# A nanobody interface with a bacterial anti-sigma factor antagonist

This site on a bacterial anti-sigma factor antagonist mixes oily side chains with hydroxyls, amides and acids. A binder has to shield the nonpolar surface from water without leaving polar groups buried and unpartnered.

The target: MQASILNEAGKAVIKLVGRFDFNTHREFRGSYEPLVSDTSVRSVVVDFSGVDYLDSSALGMLLMLRDKLGGANKEVALTGVRGNVKQVLDIANFGKLFQIS

The starting nanobody: DVQLVESGGGLVQPGGSLRLSCAASGFTSSIISMGWFRQAPGKEREFIGAIDWSSGSAYYAVSEKGRFTISRDNSKNTLYLQMNSLRPEDTAVYYCAALGLGYRGGSLDLALYWGQGTLVTVSS

All structures and binding outcomes here come from computation, and none has been measured. Numbering runs sequentially along each chain, and residues belong to the nanobody unless marked as the target's. Each trial is built on and compared with the reference, the best design so far.

## The contacts around target I91

What happens with Y59T in CDR2 plus A97V and L112F in CDR3? Predicted binding is reduced. In the reference, Y59 hydrogen-bonds to the backbone of target I91 and rests against target I91 and N93. L112 meets target Q87, V88 and I91, while A97 grazes that isoleucine. Threonine probably lacks tyrosine's reach, but the variant cannot be placed reliably, so the cause stays open.

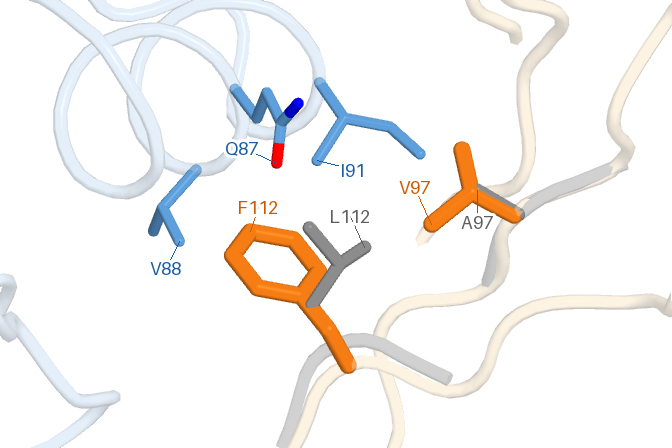
L112F and A97V on the reference pose near target Q87, V88 and I91, with old side chains gray, new ones orange and target residues blue. In every panel, a dashed line is a polar contact in that particular model; the text follows the consensus of the predictions, so the two can differ.

How do M34V, A50K and L99M, one in each CDR, fare? They underperform in silico. M34 and A50 only brush target I91, whereas L99 lies against target I91 and A92. No dependable pose emerges, though a charged lysine beside this nonpolar patch is a plausible liability.

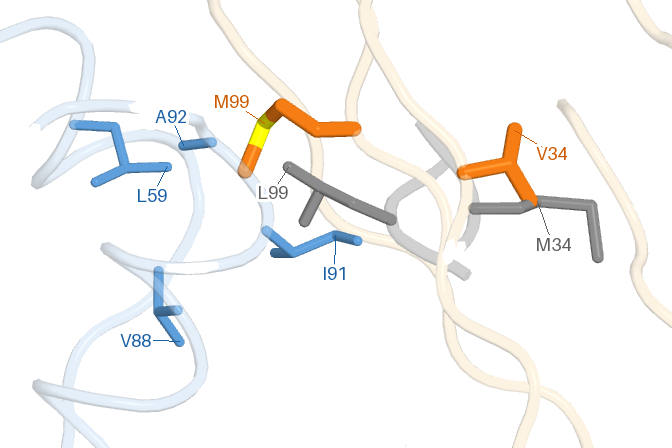
L99M and M34V with target L59, V88, I91 and A92.

What about S33N in CDR1 with A97P? The pair is predicted to impair binding. S33 hydrogen-bonds to the backbone of target I91, and the longer asparagine may not fit that geometry. Proline could also distort the strand entering CDR3. The variant's own contacts are uncertain.

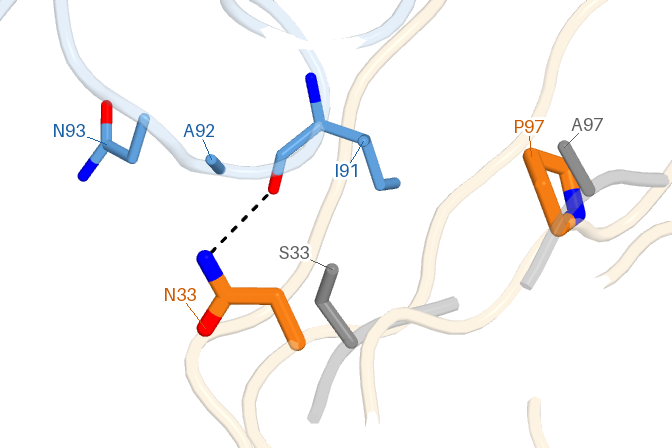
S33N and A97P with target I91, A92 and N93.

What follows from G35W in CDR1 with A97W and L110S in CDR3? These mutations are predicted to destabilize the complex. G35 and A97 are tiny residues at the edge of target I91, where tryptophans probably lack room. Serine also shortens the side chain that meets target S56. Without a trustworthy pose, these remain inferences.

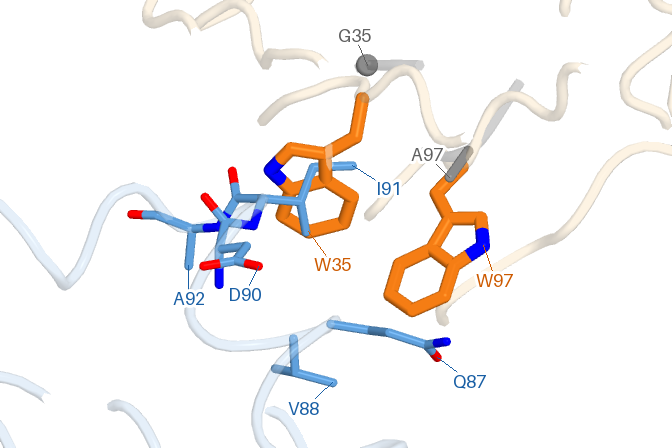
G35W and A97W on the reference pose near target Q87, V88, D90, I91 and A92.

## CDR3 and its neighbours

What do Y103S and L108G, both in CDR3, do? Predicted binding is greatly improved, and this variant becomes the reference. Neither Y103 nor L108 has a consistent target partner, nor does S103. G108, however, hydrogen-bonds through its backbone to target S56, including a main-chain-to-main-chain bond.

Nearby, D109 gains a hydrogen bond to target Y53 and L110 gains contact with target D55 and L59, although L112 loses target V88. Removing the leucine plausibly lets the loop settle against the target, but a contribution from Y103S cannot be excluded.

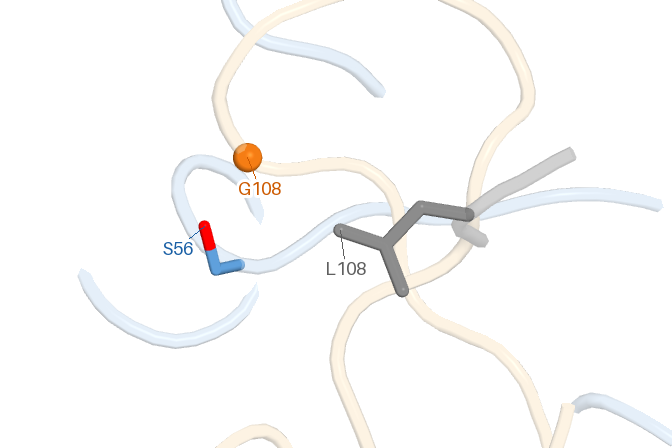
L108G beside target S56, with the earlier nanobody laid onto the new pose.

How does the design respond to S33V, G35Y and L110N? It underperforms badly in silico, with no reliable placement. Valine lacks the hydroxyl that S33 offers target I91, and tyrosine adds bulk close by. Asparagine puts a polar amide where L110 now lies across target D55, S56 and L59, probably sacrificing hydrophobic packing.

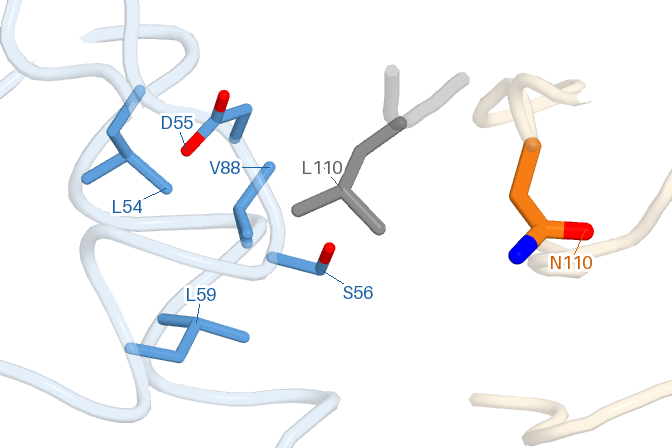
L110N on the reference pose near target L54, D55, S56, L59 and V88.

What is the effect of A50D, A98W and L99N? They are predicted to impair binding severely. Both alanines skim target I91, and L99 covers target I91 and A92. The new contacts are unresolved, but charge, bulk and polarity all seem poorly suited to enclosing an isoleucine in a small space.

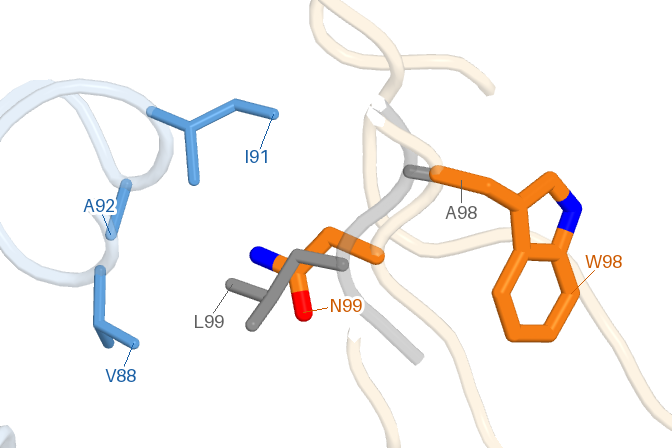
L99N and A98W on the reference pose near target V88, I91 and A92.

And A97H, R104N and S107A, all in CDR3? Predicted binding is sharply reduced. R104 and S107 have no lasting target contact, A97 makes only a glancing one with target I91, and the variant's pose is uncertain. The contacts therefore do not explain the loss, though crowding by histidine or a reshaped loop might.

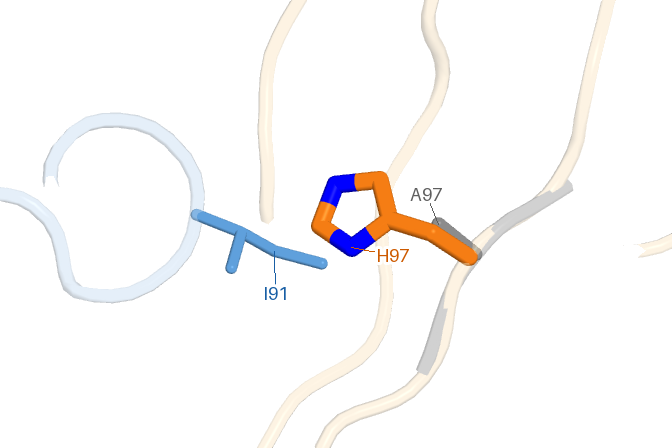
A97H on the reference pose beside target I91.

Where do A98L and L110F leave the design? It underperforms the reference in silico. F110 keeps leucine's contacts with target D55, S56 and L59 and adds target L54 and V88. However, position 98 loses its faint touch on target I91, framework F37 loses its packing there, and D109 sits close to the similarly charged target D55. Those costs may outweigh the ring's broader coverage, although neither mutation is tested alone.

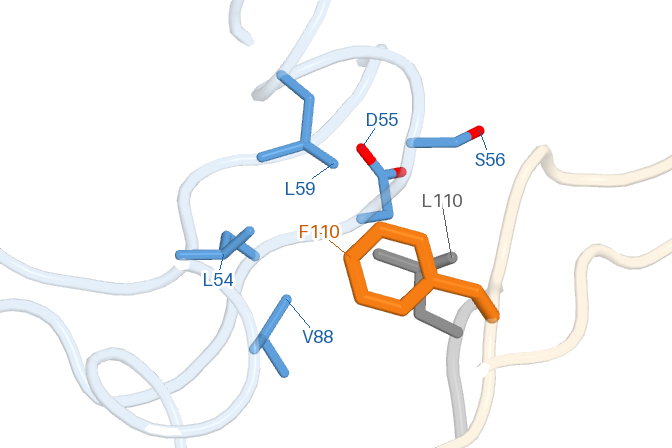
L110F with target L54, D55, S56, L59 and V88.

## The face against the target's Q87–A92 helix

What comes of S33P, Y59Q and L112T? The combination is predicted to destabilize the complex greatly. It removes the hydroxyls that bond to the backbone of target I91, along with the ring against target N93, and shortens the side chain facing target Q87 and I91. No credible pose shows whether the replacements compensate.

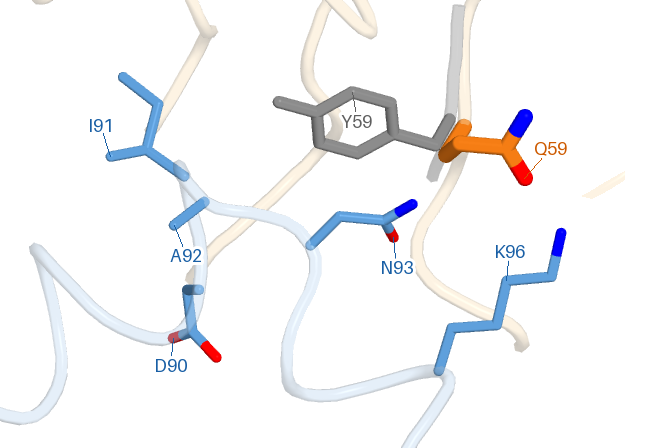
Y59Q on the reference pose near target D90, I91, A92, N93 and K96.

How do G35R, R104D and L112H compare with the reference? They underperform by a wide margin in silico. Arginine brings bulk and charge to the fringe of target I91, while histidine replaces a leucine that helps cover it. Either could disrupt packing, and R104D reverses a charge outside the direct contacts. The resulting arrangement is unclear.

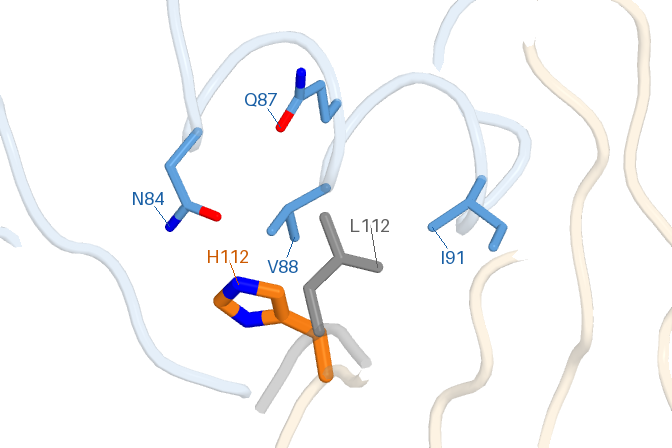
L112H on the reference pose near target N84, Q87, V88 and I91.

What happens with S33R, Y59L and L110N? Predicted binding is much reduced, and the nanobody finds no convincing position. Leucine keeps position 59 hydrophobic but cannot supply tyrosine's hydrogen bond to target I91, and arginine may crowd the same spot. L110N again swaps out the leucine on target L59, though its share is not isolated.

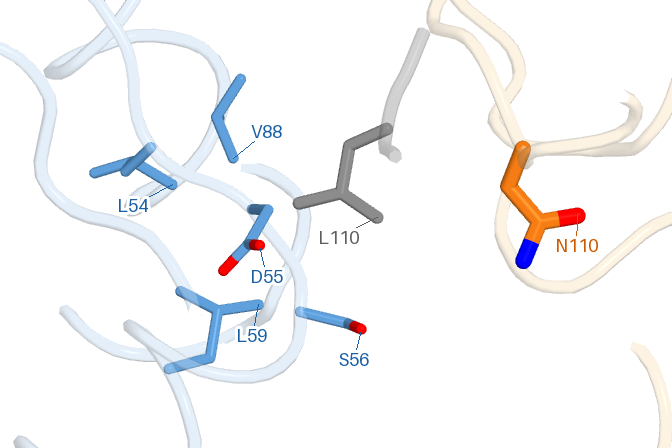
L110N on the reference pose beside target D55, S56 and L59.

## The CDRs across target Y53–L59 and I91

What do S33A, G108R and A111P do together? They far outperform the reference in silico, and all three are carried forward. R108 retains the backbone hydrogen bonds to target S56, lies against target F22 and D55, and adds a hydrogen bond to target S57. L110 also gains target V88. A33 gives up serine's bond to target I91, and P111 makes no persistent contact.

Arginine's long stem and polar tip plausibly suit this aromatic and acidic patch, while proline may stiffen the loop. Credit cannot be divided, but the modelled complex evidently needs neither glycine at 108 nor a hydroxyl at 33.

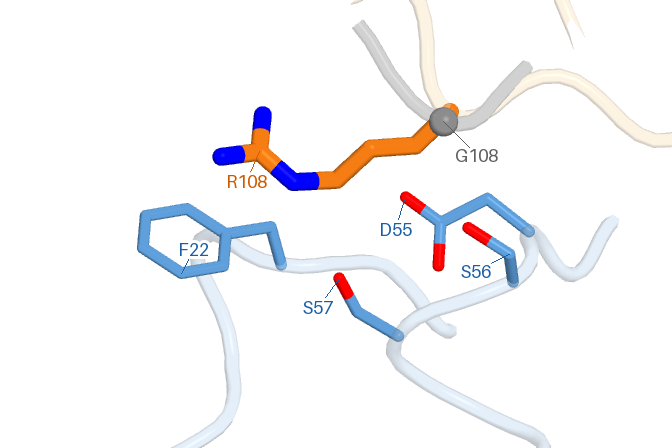
G108R with target F22, D55, S56 and S57.

How do A33W, Y59E and L99W fare? They are predicted to impair binding strongly. A33 borders target I91 and L99 fits against target V88, I91 and A92, so tryptophans may overfill the space. Glutamate trades away Y59's ring and could repel target D90. No firm pose is available to check either idea.

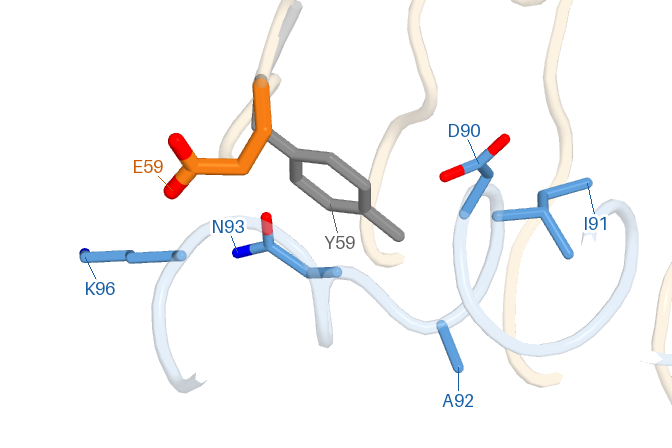
Y59E on the reference pose near target D90, I91, N93 and K96.

What about the adjacent mutations R108H, D109M and L110T? Predicted binding is drastically reduced, and the pose becomes indeterminate. Histidine may not span target F22, D55 and S57 as arginine does. Methionine cannot reproduce aspartate's hydrogen bond to target Y53, and threonine offers target L59 and V88 less nonpolar surface.

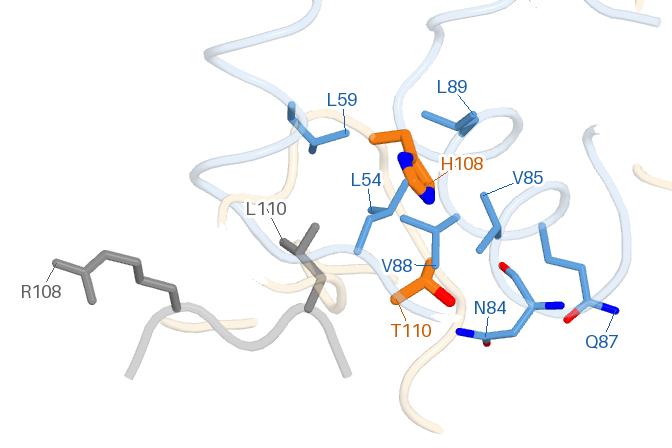
R108H and L110T on the reference pose near target L54, L59, N84 and V88.

What follows from L99K with L112V? The pair is predicted to destabilize the complex severely. Both leucines flank target I91, with L112 also meeting target Q87. Burying lysine's charge is probably costly and valine may fall short, though the variant's contacts cannot be assigned.

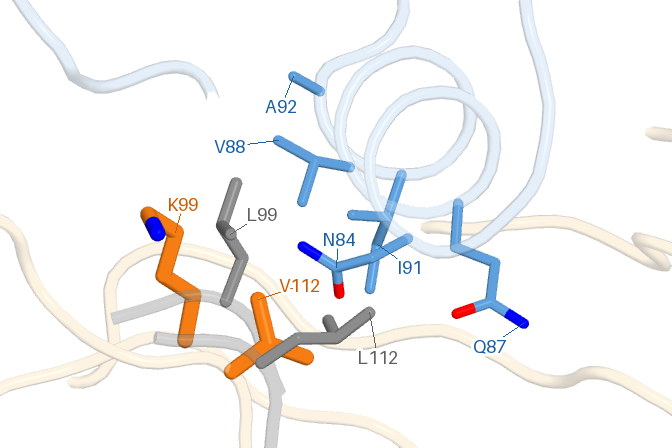
L99K and L112V on the reference pose near target Q87, V88, I91 and A92.

What is the effect of A33S, D52S in CDR2, and D109E? The variant underperforms heavily in silico. The pose shifts, E109 loses aspartate's hydrogen bond to target Y53, L110 leaves target V88, and L112 leaves target Q87. S33 merely brushes target I91 and A92 without regaining its earlier bond, and position 52 has no regular partner before or after. Glutamate's extra length may misalign the loop, but the other mutations could contribute.

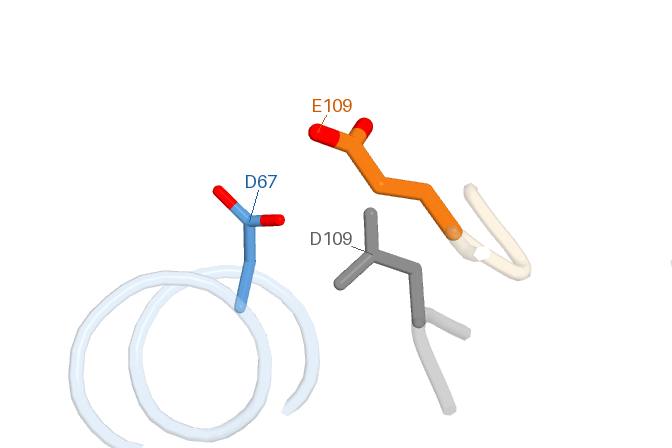
D109E with target D67, the earlier nanobody laid onto the new pose.

## The whole interface

The best design overall comes from the thirteenth trial. It carries S33A, Y103S, L108R and A111P relative to the start, which it far outperforms in silico.

Its sequence: DVQLVESGGGLVQPGGSLRLSCAASGFTSSIIAMGWFRQAPGKEREFIGAIDWSSGSAYYAVSEKGRFTISRDNSKNTLYLQMNSLRPEDTAVYYCAALGLGSRGGSRDLPLYWGQGTLVTVSS

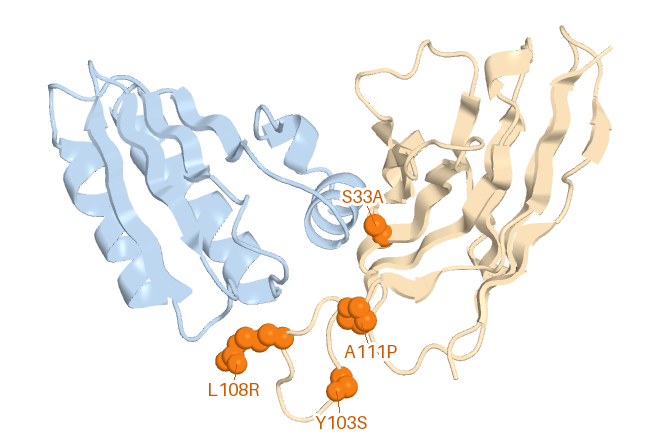
The final complex, with the target pale blue, the nanobody pale orange and side chains that differ from the start as orange spheres.

The predictions favor a hydrophobic enclosure for target I91, built from aromatic F37, F47 and Y59 and aliphatic L99 and L112. Y59 also hydrogen-bonds to the target backbone, and framework W114 rests on target Q87.

They also favor a CDR3 whose backbone at 108 pairs with target S56, with arginine there reaching target F22, D55 and S57. Aspartate at 109 engages target Y53, and leucine at 110 bridges target L59 and V88.

Variants that add bulk or charge at the small positions 33, 35, 50, 97 and 98, replace Y59 or D109, or make the interface leucines polar all fare worse in the predictions. Because mutations always come in groups, these are patterns to avoid rather than verdicts on single substitutions.